# A nanobody against a cytochrome c oxidase subunit

Target, a cytochrome c oxidase subunit from Opisthokonta: MSEETPLRTVGFDARFPNQNQTKHCWQSYVDYHKCINAKGEDFEPCKVFFKTYSALCPVDWVEKWDGQREAGKFAGDLN

Starting nanobody, numbered sequentially along the chain: DVQLVESGGGLVQPGGSLRLSCAASESIISSYPFAWYRQGPGEQRELVAVIFKRGSTLYADSVKGRFTISRDNAKNMVYLLMSNLRPEDTAVYYCNRALHRPWGQGTQVTVSS

The predicted pose of the binder on its target:
Amino acid sequence: MSEETPLRTVGFDARFPNQNQTKHCWQSYVDYHKCINAKGEDFEPCKVFFKTYSALCPVDWVEKWDGQREAGKFAGDLN
Amino acid sequence: DVQLVESGGGLVQPGGSLRLSCAASESIISSYPFAWYRQGPGEQRELVAVIFKRGSTLYADSVKGRFTISRDNAKNMVYLLMSNLRPEDTAVYYCNRALHRPWGQGTQVTVSS
């Protein structure tokens, strides 16, 4: 992997810089992890959340949140 | 800790096929979800395919029916078989432990006549 790809925020709109998409990204990420914690990773309805946040969230946010979850420092309620 | 090395990319004609490989440095392929991502010129990274711990899969709509993710736990390998390739599939492809660091360097796939 190289981080040399130009920073372009596909779907970024300066008029609506991230409020609705950020909220949708966050909710999908949290919902995915809540879902798999309750139902297991193979539960197909949880995979919809995985697909959604993978499409909406910037890579840097997901990497940060994954790191926080692994360290026990994630702010969201995943239960 | 875990090193991931992508390979198998190249130049291929539209309609062609290619198999990408992802080698893991440790025996972890069945312990975590693994995914292929791609990033085209001037585009955001996008999810292509996932194989979960128990072997179930998930595909992006744009590749469903054309791409197959698989693994070989004994060889610590994850694969992406790409069929019926289109110019739109041109990208650097990355294998990743489901959005976990580190990312590999990727392997370039170019679909062009």

All structures and binding changes described here are computed predictions, not experimental observations.

## The binder's CDR2 and CDR3

Grafting L58W and H100Y onto the starting design is predicted to loosen its grip on the target. Originally, binder L58 in CDR2 rests against target K47, and binder H100 in CDR3 against target D66. Both replacements are bulkier and may crowd these sites, but the candidate has no reliable pose to show it.

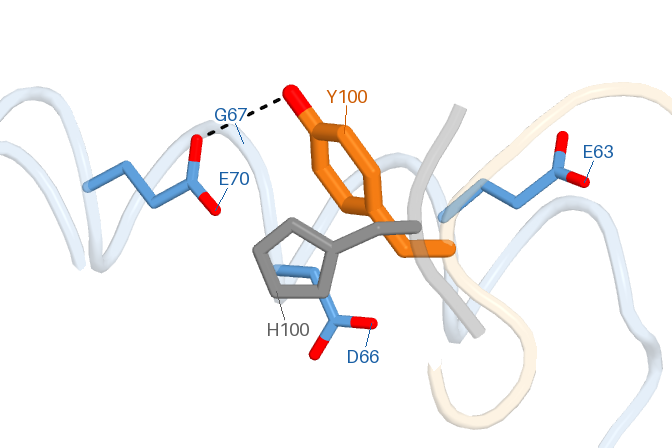
H100Y beside target E63, D66 and E70, with the old side chain gray, the new one orange and target residues blue. These views use one predicted model apiece and draw its polar contacts as dashes; the text follows the consensus of the predictions, so the two can differ.

By the model's reckoning, the F52Y and Y59L variant is a weaker binder than the running best, still the starting design. In CDR2, binder F52 lies against target E41 and K47, while binder Y59 only grazes target K51. The candidate's placement is uncertain, so neither the added hydroxyl nor the lost ring can be blamed.

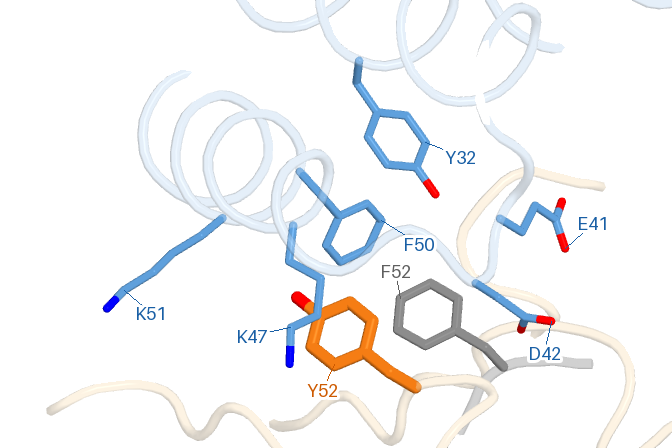
F52Y among target E41, K47 and F50.

## The target's helical face around F50 and S54

For this binder, P33E with L99T is predicted to help binding, and both changes carry forward. In CDR3, binder L99 lies on target Y53 and V62, whereas the smaller threonine meets target F50, Y53 and S54. In CDR1, binder P33 touches target E41, and its replacement puts a like charge nearby, which hardly explains a gain.

The pose also shifts. Binder F52 reaches target F50 and binder R54 gains a backbone hydrogen bond to target E41, while framework residues R45 and L47 lose their packing. The benefit may come from this reseating as a whole.

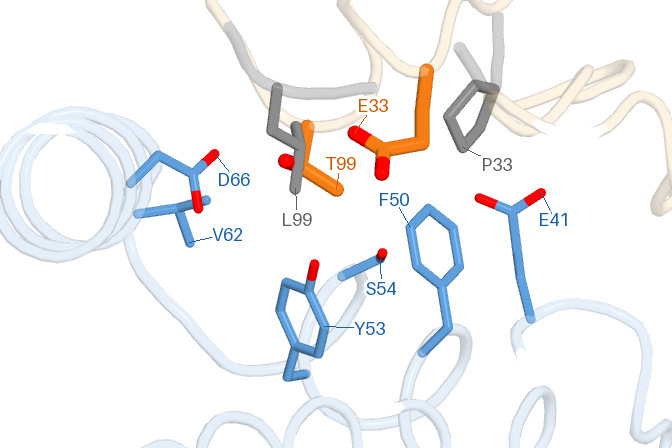
L99T and P33E with target E41, F50, Y53 and S54.

With R54L and R101H in place, predicted binding is weaker than for the running best. Binder R54 in CDR2 sits against target E41, and binder R101 in CDR3 forms salt bridges with target D60 and E63. Giving up positive charge beside these acids could be costly here, though the model cannot place the candidate with confidence.

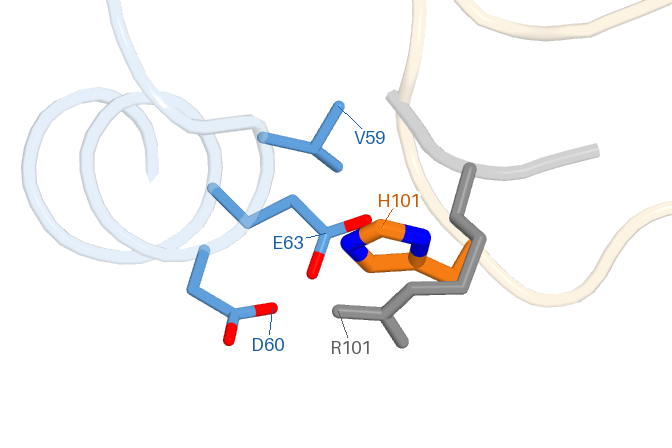
R101H laid onto the earlier design's pose, near target V59, D60 and E63.

In the model, the F52T variant seems to bind much less strongly than the running best. The ring of binder F52 spans target E41, K47 and F50. No dependable pose emerges with threonine, which is probably too short and polar to fill that space.

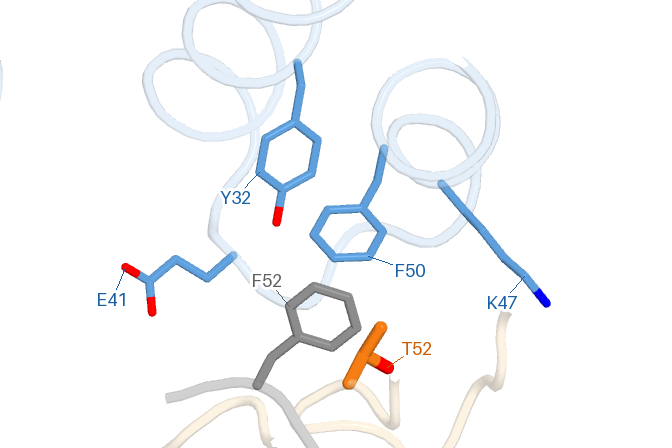
F52T facing target E41, K47 and F50.

The T99N variant is predicted to associate more readily, and it becomes the running best. Binder T99 packs against target F50, Y53 and S54. Asparagine stays against S54, hydrogen-bonds to it and also touches target V62. Its amide probably reaches a polar partner that the shorter threonine misses and the original leucine cannot bond with.

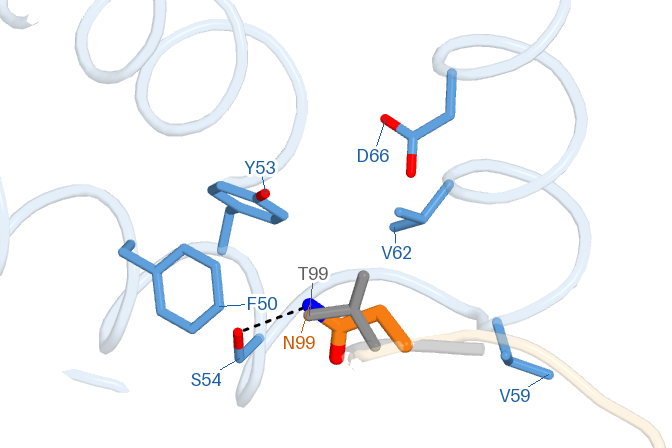
T99N with target F50, Y53, S54 and V62.

## The target's acidic patches

Grafting R54L and R101H onto the running best, which now carries N99, improves its predicted grip, and both changes stay. Binder L54 gives up arginine's salt bridge to target D42, but packs against target E41 and D42 and forms a backbone hydrogen bond to D42. Binder H101 trades arginine's salt bridge to target E63 for hydrogen bonds to both D60 and E63, while still lying on target V59.

Elsewhere, binder E33 gains a hydrogen bond to target Y32 and contact with target F50, and binder K53 gains a salt bridge to target E41. Neither change can take sole credit. The same pair fares worse alongside binder T99, so its value evidently depends on the rest of the interface.

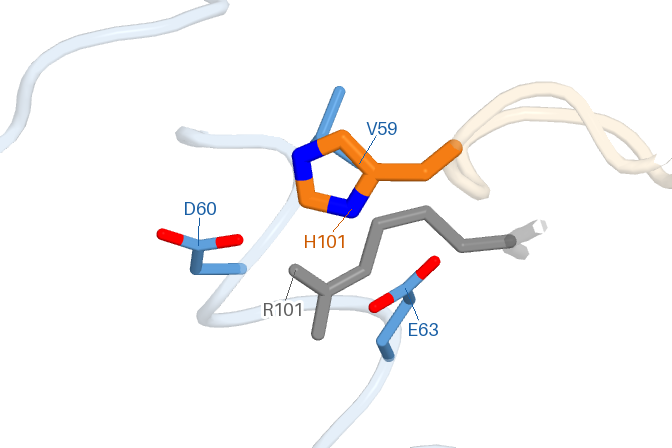
R101H against target V59, D60 and E63.

The model rates the H101E variant a far weaker binder than the running best. Binder H101 hydrogen-bonds to target D60 and E63. Glutamate would bring a negative charge to these acids, so repulsion is the likely cause, although the resulting pose is unresolved.

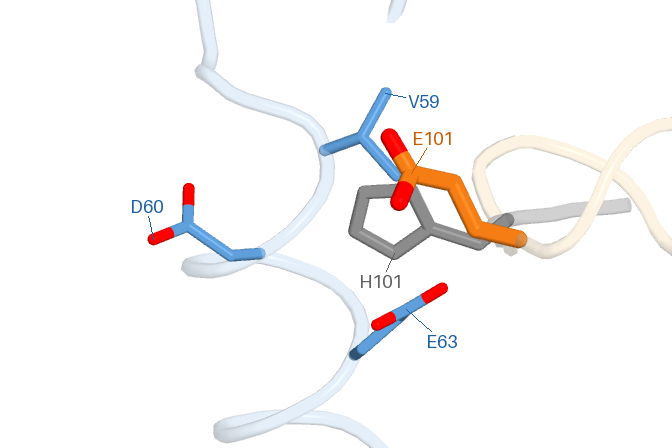
H101E near target V59, D60 and E63.

## CDR2 and the target's E41–D42 loop

K53R with G55F is expected to hinder binding. Binder R53 keeps the salt bridge to target E41, but loses lysine's packing there and its backbone hydrogen bond to target D42. Binder G55 also bonds to D42 through the backbone, whereas phenylalanine finds no lasting contact. Binder E33 leaves target Y32 and F50 too, suggesting that the bulkier loop seats differently.

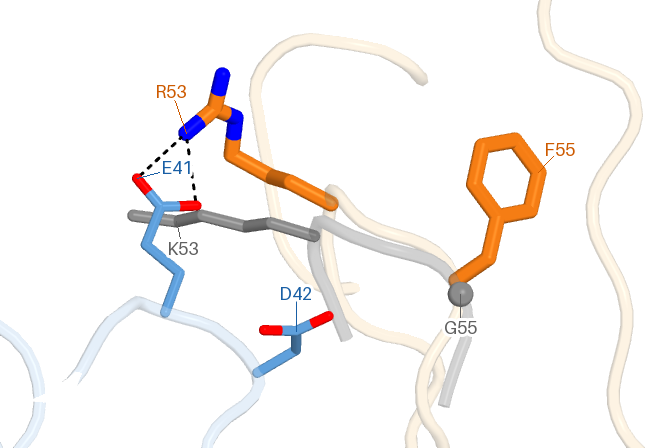
K53R and G55F beside target E41 and D42.

With F52D and R97Y in place, computed binding is far weaker than for the running best. Binder F52 covers target K47 and F50, and binder R97 in CDR3 forms salt bridges with target D66 and E70. The candidate cannot be placed reliably. It removes a hydrophobic contact and a positive charge together, and either loss could matter.

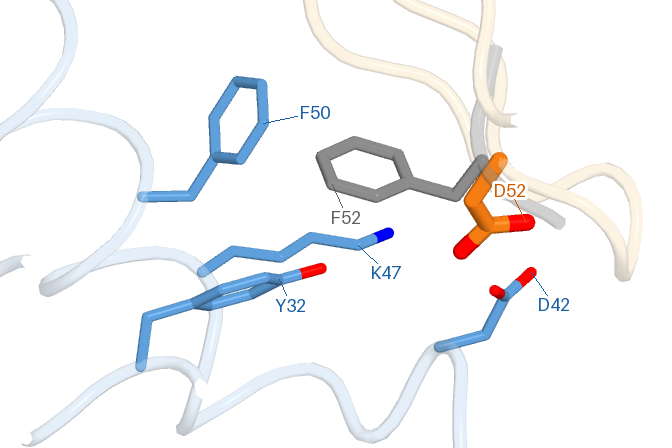
F52D laid onto the earlier design's pose, near target D42, K47 and F50.

The F52L and G55D variant appears, in the model, to bind less strongly than the running best. Binder L52 keeps target F50 but exchanges target K47 for E41. The backbone hydrogen bond at binder position 55 moves from target D42 to E41, and binder E33 loses target Y32 and F50. Binder K53 also comes near the like charge of target R69. CDR2 seems to slip into a less favorable position.

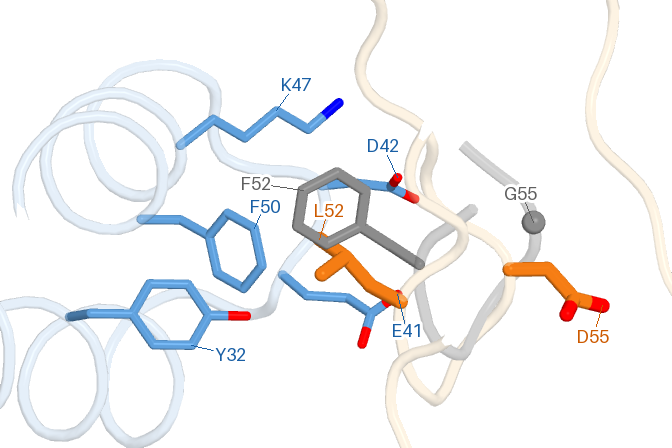
F52L and G55D with target E41, D42, K47 and F50.

The variant with K53N and R97K is predicted to associate far less readily than the running best. Asparagine cannot keep the salt bridge from binder K53 to target E41. Lysine retains the charge of binder R97, but may span target D66 and E70 less well than arginine's broad tip. Without a trustworthy pose, both explanations are tentative.

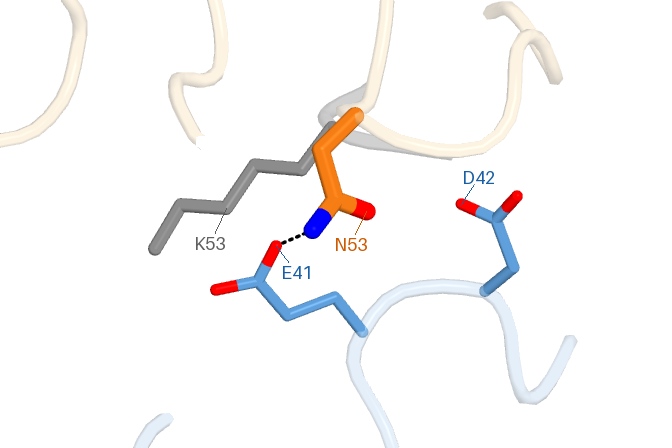
K53N beside target E41 and D42.

Grafting L54K onto the running best sharply loosens its predicted grip. Binder L54 touches target E41 and D42, but lysine keeps only E41 and forms no salt bridge. Backbone hydrogen bonds from binder positions 53 and 54 to D42 disappear, as do binder E33's contacts with target Y32 and F50. Fit against this loop seems to matter more than simply offering an opposite charge.

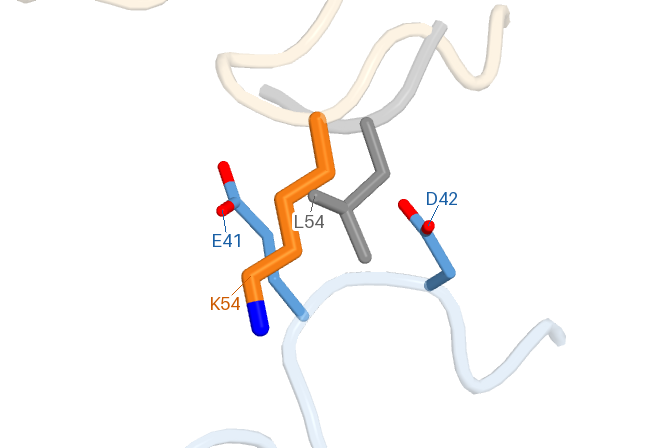
L54K beside target E41 and D42.

## Across the CDR loops

By the model's estimate, the K53P and H101R variant is a weaker binder than the running best. Binder P53 still touches target E41, but loses the salt bridge to it and the backbone hydrogen bond to target D42. Binder R101 regains a salt bridge to target E63 while losing histidine's contacts with target D60. Either end of the interface could be responsible.

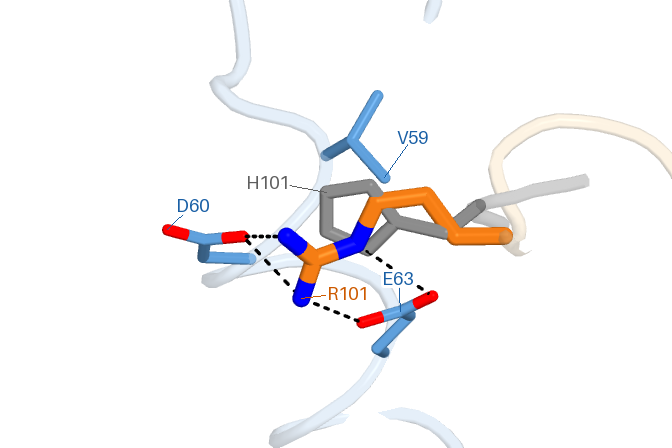
H101R against target V59, D60 and E63.

On its own, H100Y is predicted to hinder binding severely. Binder H100 now rests on target E63 and hydrogen-bonds to target D66. Tyrosine yields no convincing pose, as in the earlier pairing with L58W. Its longer ring may not fit where histidine's compact one does.

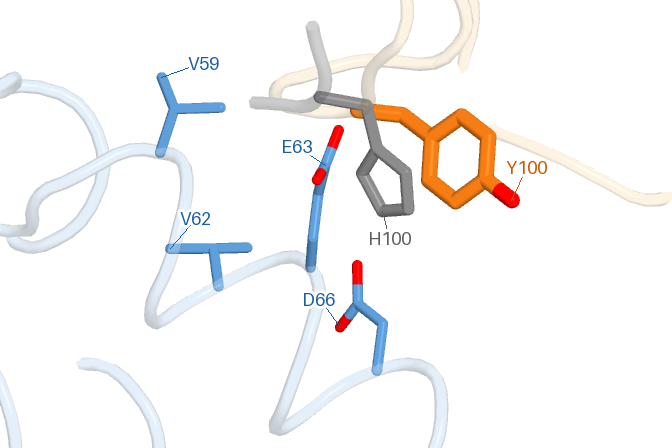
H100Y laid onto the earlier design's pose, near target V62, E63 and D66.

With F52M and S56F in place, modelled binding is much weaker than for the running best. Binder S56 in CDR2 hydrogen-bonds to target D42 and K47, and phenylalanine replaces its hydroxyl with bulk. Methionine removes the flat ring that binder F52 lays on target K47 and F50. The model settles on no clear arrangement, so the two effects remain entangled.

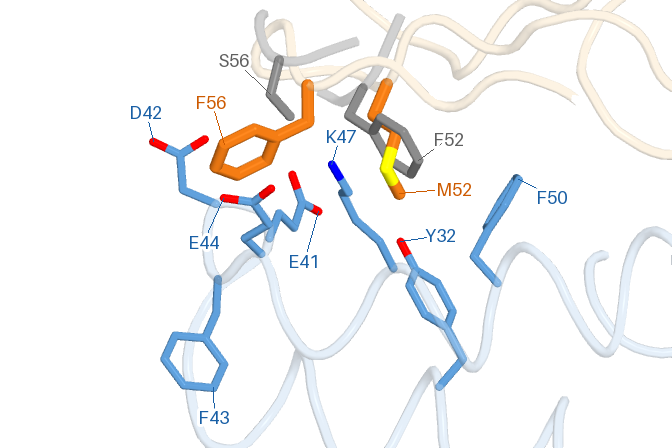
S56F and F52M near target D42, K47 and F50.

The F52Y and L58D variant seems, by prediction, to bind far less strongly than the running best. Binder Y52 retains the contacts with target K47 and F50, and binder D58 adds a salt bridge to target K51, which leucine only touches. These local contacts do not explain the drop. A possible clue lies in CDR3, where binder N99 loses its hydrogen bond and packing with target S54.

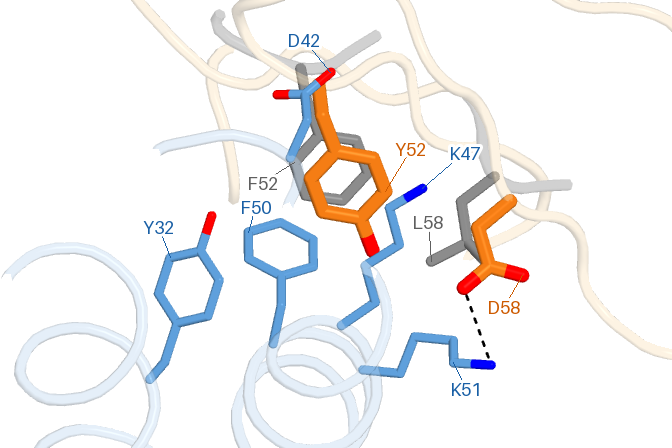
F52Y and L58D with target K47, F50 and K51.

The A98K variant is expected to associate much less readily than the running best. Binder A98 in CDR3 sits against target F50. A long, charged lysine probably cannot fit beside that ring, though no credible pose is available to confirm it.

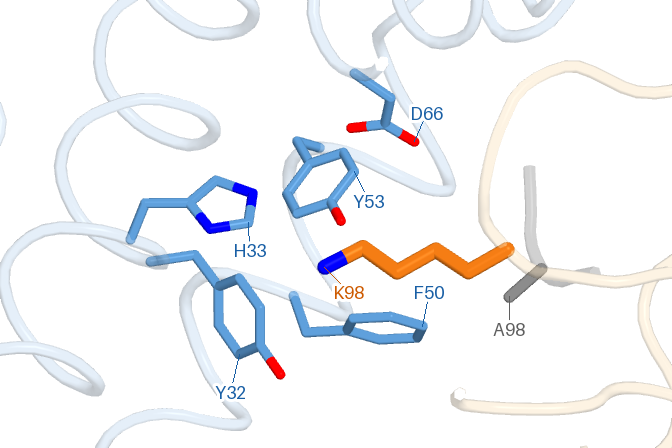
A98K laid onto the earlier design's pose, near target Y32, F50 and Y53.

Grafting E33Y and H101Y onto the running best greatly weakens its predicted grip. Binder E33 hydrogen-bonds to target Y32 and touches target F50, while binder H101 bonds to target D60 and E63. Either tyrosine might crowd its site, but the candidate's position is too uncertain to tell.

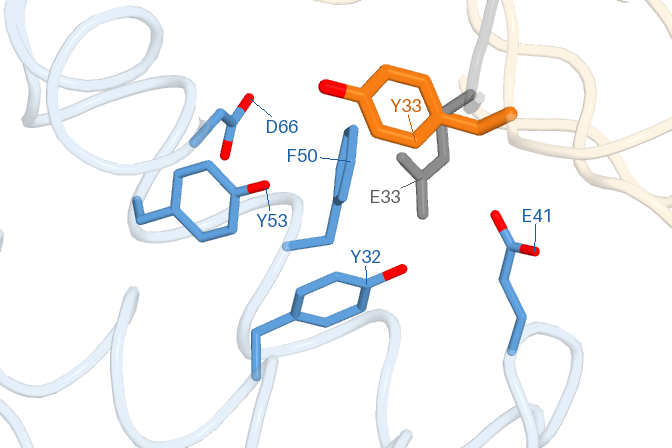
E33Y near target Y32, E41 and F50.

## The whole interface

The best design overall carries P33E, R54L, L99N and R101H. It is predicted to bind far better than the starting design, with moderate confidence in the modelled interface.

Final sequence: DVQLVESGGGLVQPGGSLRLSCAASESIISSYEFAWYRQGPGEQRELVAVIFKLGSTLYADSVKGRFTISRDNAKNMVYLLMSNLRPEDTAVYYCNRANHHPWGQGTQVTVSS

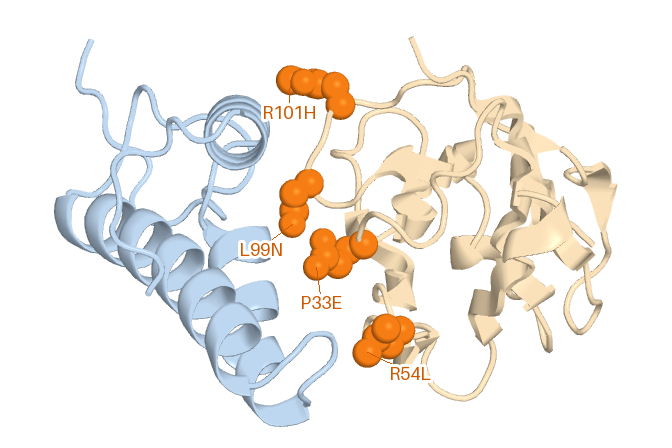
The final complex, with the target pale blue, the binder pale orange and side chains that differ from the start as orange spheres.

Around target F50, the predictions favor phenylalanine at binder position 52 and a small side chain at 98. Nearby, they favor an asparagine at 99 that hydrogen-bonds to target S54. Binder E33 bonds to target Y32, although its own contribution is never isolated.

At the target's E41–D42 loop, the favored CDR2 has lysine at 53, leucine at 54, glycine at 55 and serine at 56. This combines a salt bridge with close backbone hydrogen bonding. Along the acidic helix, binder H100 and H101 hydrogen-bond to target D66, D60 and E63, while binder R97 pairs with target D66 and E70.

The predictions argue against a small polar residue at binder position 52, lysine at 54 or 98, tyrosine at 100 and negative charge at 101. A new salt bridge is no guarantee of stronger predicted binding, and changes that fare poorly in one background can merit another look once the interface has changed.